Biochemist: The target is a BC1872 family protein from Paenibacillus.

Target sequence: MTQTALTREQVLALKPGNNLDLIVAIEVMGHEPGEFKDGWIKLGPKFEGCPKRYSTDMSAAWEVIKTVQKEWAWEMKMHNTACEVDVYIGRKVYTSKNVSEAICKAALLAVLDI

Starting minibinder sequence: GEAEWDEYERFLLTVKEVASTPEHARLAQRYIVELRAARRRARLPGDAERAFEVVARKLIAHGVIRRVN

Structural biologist: All structures and outcomes here are computed predictions, untested by experiment.

Biochemist: What does V18T do in the binder's first helix, where valine rests against target L43?

Structural biologist: It is predicted to be advantageous and becomes the reference, the design to beat. Threonine keeps the L43 contact. It has valine's shape plus a hydroxyl, which may suit a partly exposed site.

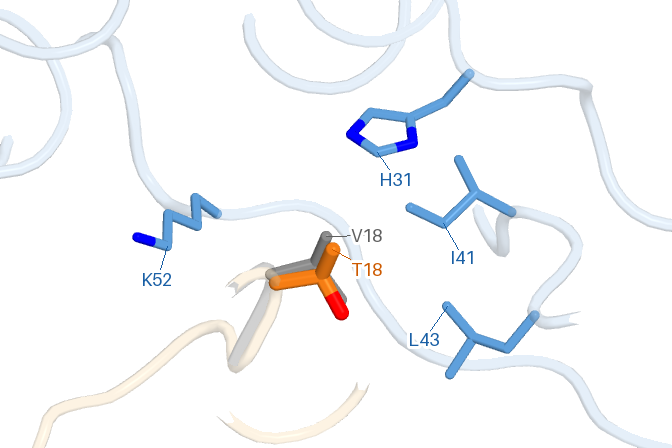
V18T near target H31, I41, L43 and K52, with the old side chain gray, the new one orange and target residues blue. In every panel, a dashed line is a polar contact in that particular model; a bond that most other predictions lack is treated as absent in the text.

Biochemist: And F11N/E17F/T18N/F52K? Binder F11 and T18 touch target L43, F11 and F52 touch target F47, and E17 has a backbone hydrogen bond to target K52.

Structural biologist: The calculation strongly disfavors it and finds no reliable binding arrangement. Replacing two aromatic rings with polar groups probably strips hydrophobic cover from target L43 and F47, though no substitution is isolated.

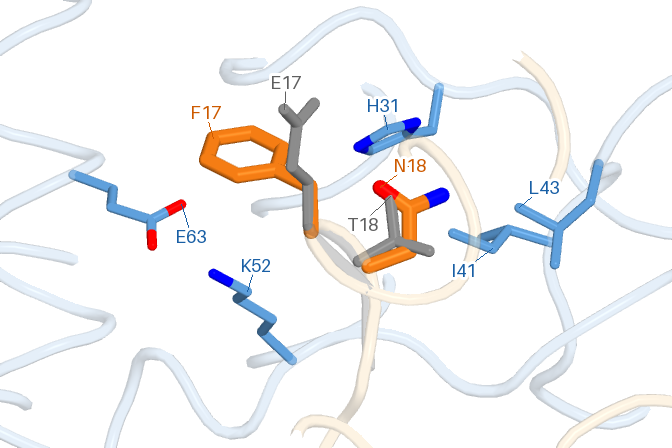
T18N and E17F laid onto the earlier pose, near target H31, I41, L43 and K52.

Biochemist: Next is E17G/S20N/R67K/N69K. Besides E17's bond, binder loop residues S20 and R67 contact target C50 and F47 respectively, while N69 grazes target E35.

Structural biologist: By the model, this candidate is less likely to bind. The old contacts persist, and N20 adds hydrogen bonds to target R53 and the P51 backbone, so the contacts don't explain the decline.

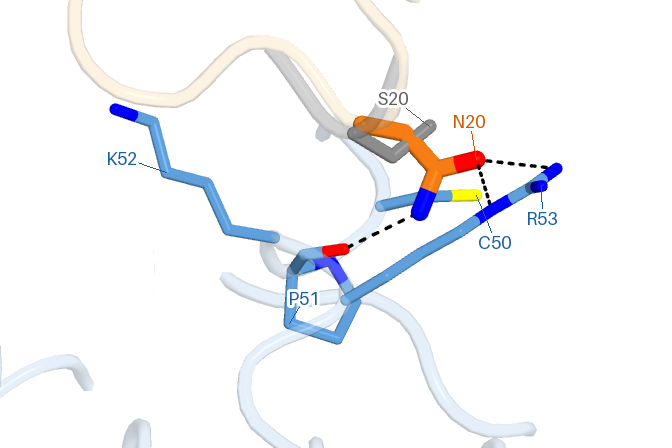
S20N beside target C50, P51, K52 and R53.

Biochemist: What about A19M, in the loop after helix 1? The alanine only brushes target K52.

Structural biologist: It is predicted to be very damaging. Methionine finds no stable partner, and binder S20 loses target C50. A long side chain may displace this loop.

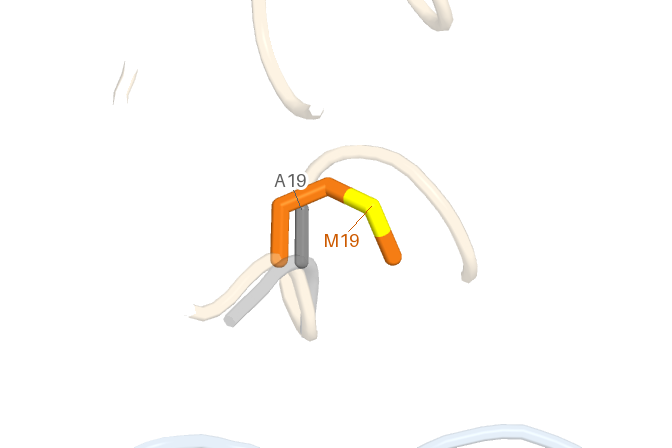
A19M, with the old binder laid onto the new pose and no target residue close enough to draw.

Biochemist: How does R67M fare, in the binder's tail, where arginine lies against target F47?

Structural biologist: It is heavily disfavored, and the binder cannot be placed with confidence. Methionine offers a similar nonpolar stretch, so arginine's charged end may matter too, perhaps because target E48 is acidic.

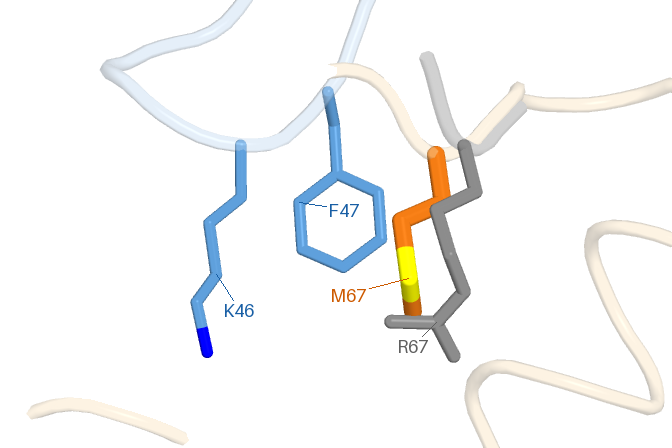
R67M with target K46 and F47.

Biochemist: Consider D6E/T18V/L27Y/V33E. Of these positions in helices 1 and 2, only T18 has a steady partner, target L43.

Structural biologist: The calculation disfavors the set. V18 still touches L43, and the others remain without partners. Undoing the favorable threonine may contribute, as may effects on the binder's fold.

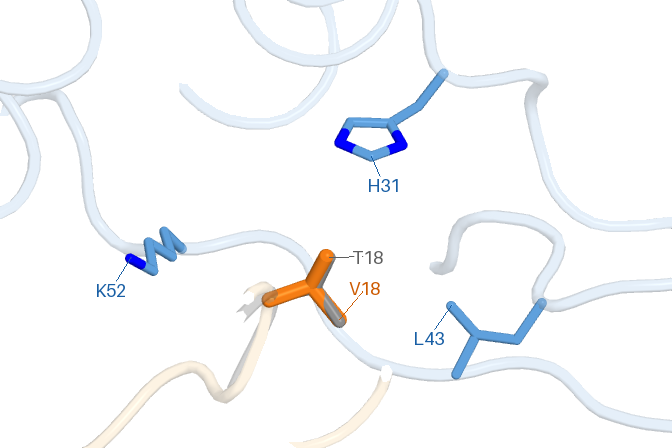
T18V near target H31, L43 and K52.

Biochemist: What happens with E17R, a charge reversal in helix 1 at the backbone bond to target K52?

Structural biologist: This candidate is more likely to bind, by the model, and becomes the reference, carrying V18T/E17R. The backbone bond is unchanged, so contacts offer no explanation. Longer-range electrostatics might be involved.

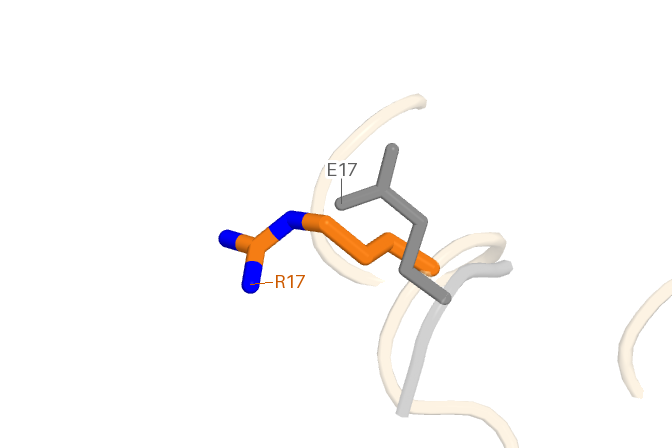
E17R, with no target residue near enough to draw.

Biochemist: And T14V/T18F/I65V/V68E? Binder T14 and T18 now only skim the target, both near its L43. In the tail, I65 touches target F47, and V68 lies along target K46, F47 and E48, pairing backbones with K46.

Structural biologist: The combination is predicted to be severely damaging, and no dependable complex emerges. A bulky ring at 18 could crowd the interface, and E68 could repel target E48, but their effects can't be separated.

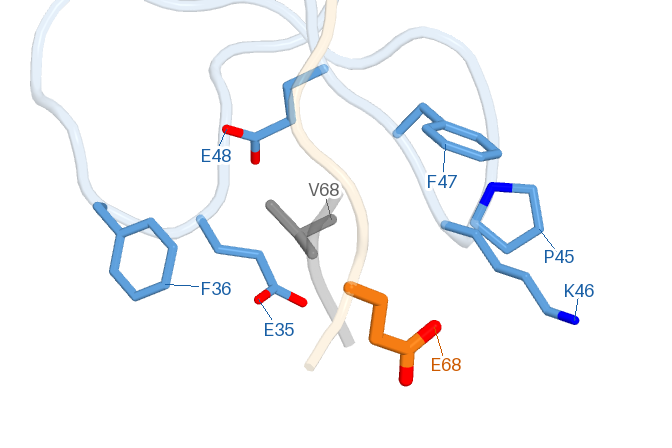
V68E laid onto the earlier pose, near target E35, K46, F47 and E48.

Biochemist: What of T18V/H24F/R67P/V68L? It alters T18's light contacts, two tail residues against target F47, and H24 in helix 2, which has no steady partner.

Structural biologist: It is strongly disfavored. V18 and F24 change little, and L68 keeps valine's contacts while adding target E35. However, P67 hardly reaches F47, and binder S20 loses a hydrogen bond to the target's P51 backbone. Proline may distort the tail, among other possible causes.

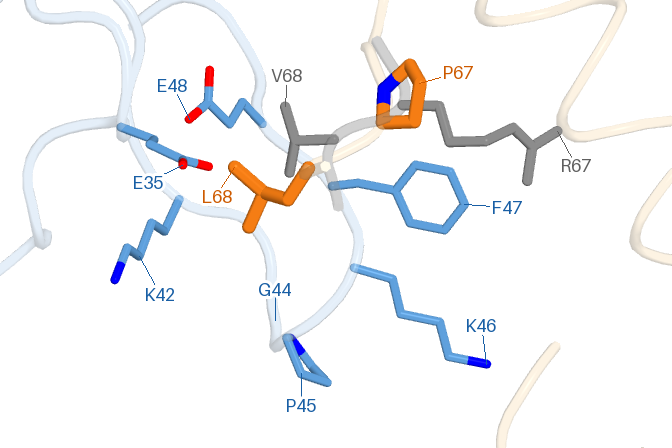
V68L and R67P near target E35, K46, F47 and E48.

Biochemist: Suppose A19V replaces the alanine that brushes target K52.

Structural biologist: That is predicted to be damaging. Valine nestles against target I41, L43, G49 and C50, and binder T18 gains a backbone bond with target K52. Yet binder S20 loses its hold on target C50 and P51, which may outweigh those gains.

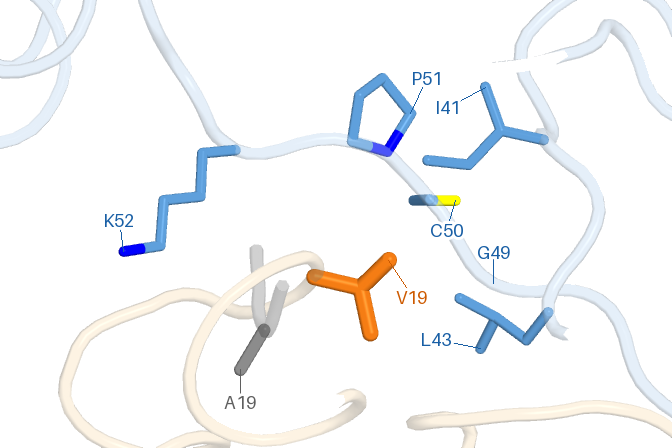
A19V among target I41, L43, G49 and C50.

Biochemist: How about A19V/S20R/R30E/N69H? A19 skims target K52, S20 holds target C50 and P51, N69 grazes target E35, and R30 in helix 2 has no stable contact.

Structural biologist: The calculation favors it, and all four substitutions join the reference. R20 keeps the P51 bond, lies against target N18 and R53, hydrogen-bonds to that asparagine and forms a salt bridge with target D21. Binder V19 and K16 make backbone hydrogen bonds to R53, while E30 and H69 have no steady partners.

Binder T14 and R17 settle against target K52, although R17 loses its backbone bond there and binder T21 leaves R53. Arginine's reach to D21 plausibly helps, since A19V alone is disfavored, but S20R is not isolated here.

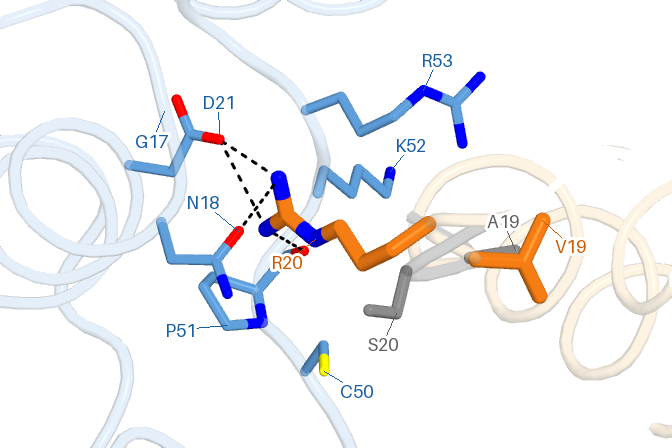
S20R and A19V near target N18, D21, P51 and R53, with the old binder laid onto the new pose.

Biochemist: What does V19Q do, given valine's backbone bond to target R53?

Structural biologist: Binding becomes much less likely, by the model. Glutamine keeps that bond, but binder K16 loses its own to R53, and T14 and R17 come off target K52. As with methionine, a longer side chain at 19 seems to unsettle its neighbors.

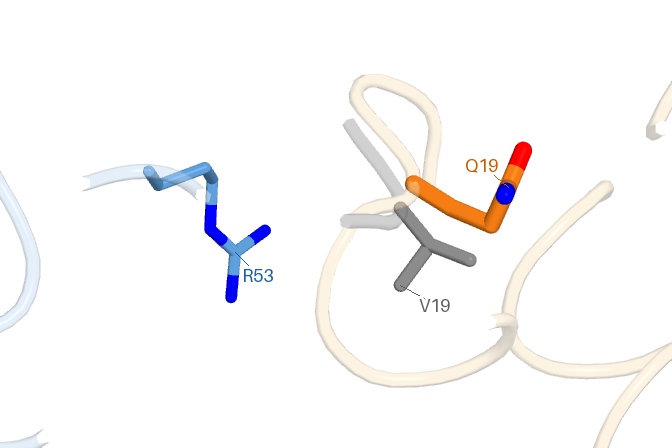
V19Q beside target R53.

Biochemist: Take T14S/A56R/R66Q/V68G. T14 touches target K52, A56 in helix 3 touches target F47, and V68 pairs with target K46. R66 lies against target F36, W40 and E48, forms salt bridges with D38 and E48, and pairs backbones with E48.

Structural biologist: This is predicted to be highly damaging, leaving no trustworthy placement. Glutamine cannot form those salt bridges, arginine at 56 may crowd F47, and glycine may loosen the tail. Any could contribute.

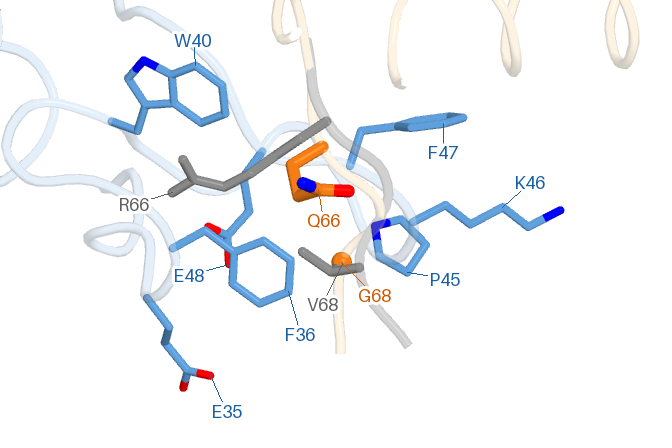
R66Q and V68G with target F36, W40, K46, F47 and E48.

Biochemist: And F11Y, on the helix 1 ring that covers target L43 and F47?

Structural biologist: The calculation disfavors it sharply, and the binder's position becomes uncertain. Only a hydroxyl is added, which suggests a snug hydrophobic site with no room or hydrogen-bond partner for it.

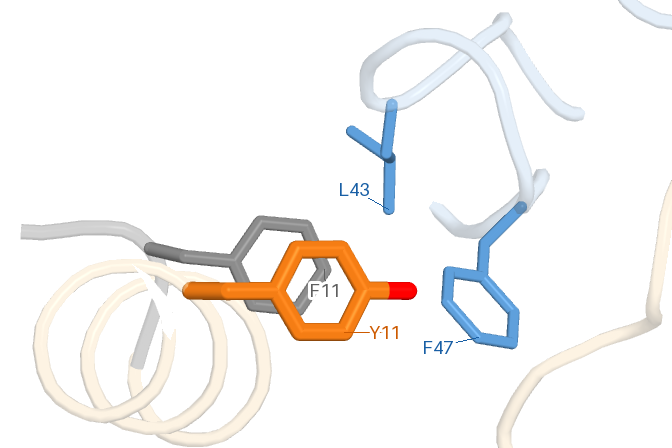
F11Y with target L43 and F47.

Biochemist: What follows from R20E, where arginine engages target N18, D21, P51 and R53?

Structural biologist: The candidate is far less likely to bind, and the model settles on no convincing complex. Glutamate would put negative charge near target D21, probably turning attraction into repulsion.

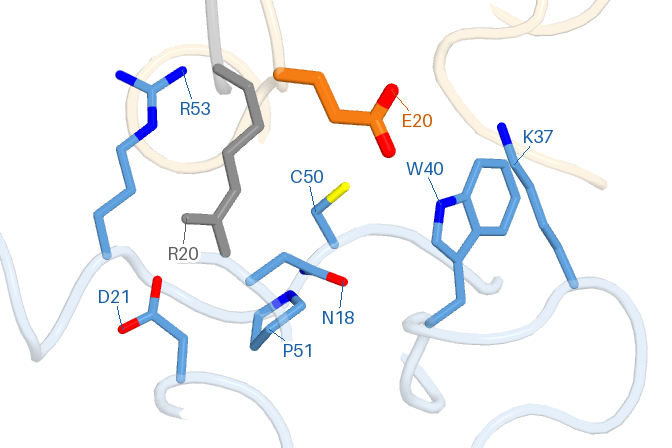
R20E with target N18, D21, P51 and R53.

Biochemist: Then G1S/R17E/R20S/V68I? G1 is free, R20 has that polar network, and V68 pairs with target K46. R17 touches target K52, has backbone bonds with target R53 despite their like charges, and forms a salt bridge with target D57.

Structural biologist: It is predicted to be very damaging. S1 stays free and I68 keeps valine's contacts. E17 has only a salt bridge to K52, S20 scarcely reaches R53, and binder K16 loses its R53 bond. Removing the two arginines is the likeliest cause, though unproven.

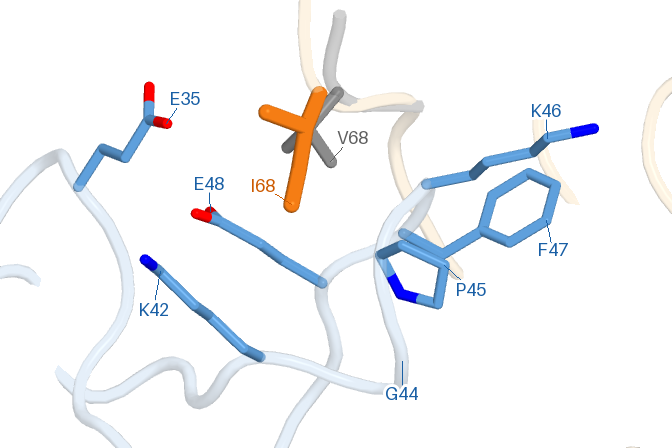
V68I near target K46, F47 and E48.

Biochemist: How does T18L compare? The threonine now sits against target C50, P51 and K52.

Structural biologist: It is strongly disfavored. Leucine contacts target H31 and L43 instead. Binder T14 and R17 stop resting on K52, though R17 regains its backbone bond there. Binder K16 loses target R53, while R20 meets C50 and approaches R53's positive charge. The larger side chain apparently shifts the whole segment.

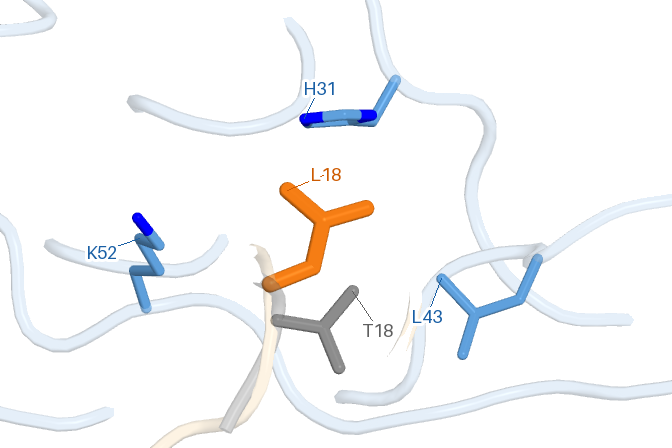
T18L near target H31, L43 and K52, with the old binder laid onto the new pose.

Biochemist: What about V68A, where valine lies along target K46, F47 and E48?

Structural biologist: It is predicted to be tolerated, with essentially no change, so the reference keeps valine. Alanine retains those contacts and the backbone bond to K46, suggesting that the main chain matters more here than side-chain bulk.

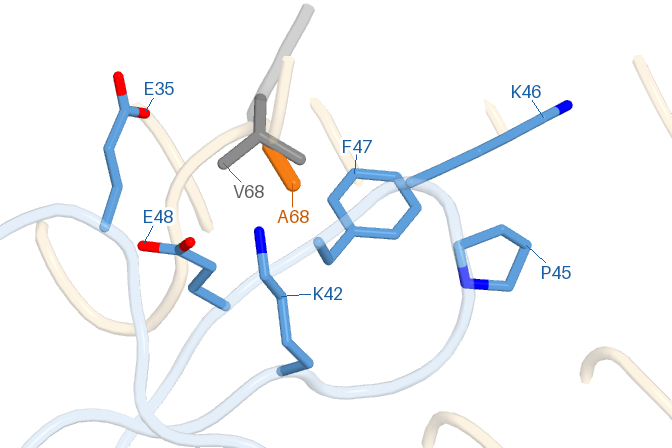
V68A beside target K46, F47 and E48.

Biochemist: And R20K, at the arginine linking target N18, D21, P51 and R53?

Structural biologist: By the model, binding is much less likely. Lysine keeps the N18 hydrogen bond and D21 salt bridge and touches target C50, but loses P51 and R53. Binder K16 and R17 each lose a backbone bond to R53. Charge alone seems insufficient, perhaps because arginine's broad guanidinium group can engage more partners at once.

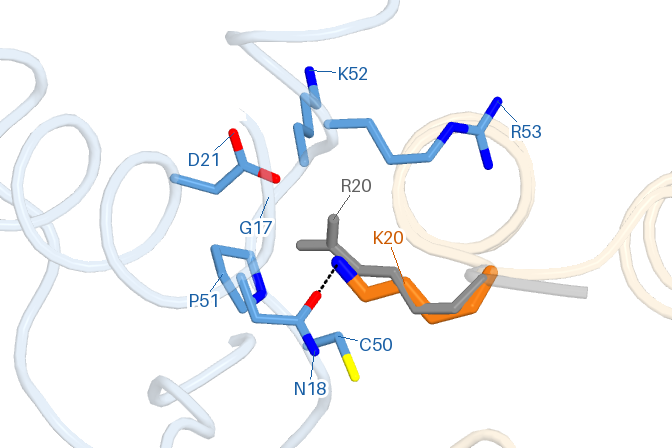
R20K with target N18, D21, C50, P51 and R53.

Biochemist: Which design comes out best overall?

Structural biologist: The one carrying E17R/V18T/A19V/S20R/R30E/N69H. It is predicted to be far more likely to bind than the starting design, with a confidently modelled interface.

Final sequence: GEAEWDEYERFLLTVKRTVRTPEHARLAQEYIVELRAARRRARLPGDAERAFEVVARKLIAHGVIRRVH

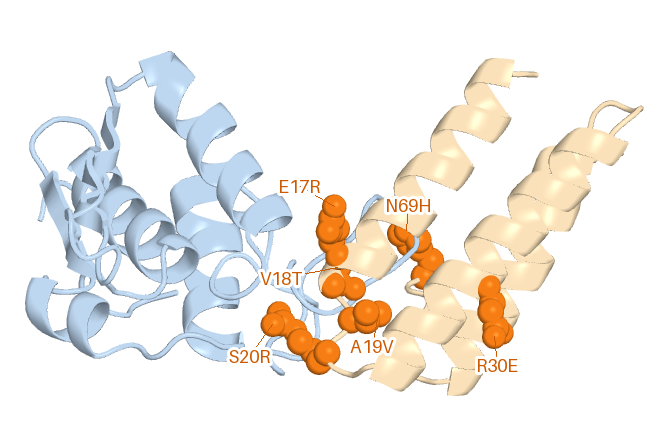
The final complex, with the target pale blue, the binder pale orange and side chains that differ from the start as orange spheres.

Biochemist: So what does this target want from a binder?

Structural biologist: The predictions favor hydrophobic cover for target L43 and F47. Binder F11 touches both, while F52, A56, I65 and R67 gather around F47. Phenylalanine is much preferred to tyrosine at 11, and arginine to methionine at 67. In the tail, binder R66 complements acidic target D38 and E48, although its contribution is never isolated. Position 68 pairs backbones with target K46 and accepts valine or alanine.

They also favor a precise fit along target C50 through R53. That means arginine at binder 17, near target D57, a compact threonine at 18, and arginine at 20, reaching target N18 and D21. Valine at 19 is favored only in the combination that includes R20.

The calculations argue against leucine at 18, long side chains at 19, and lysine or glutamate at 20. They also discourage adding contacts at one position when its neighbors lose theirs.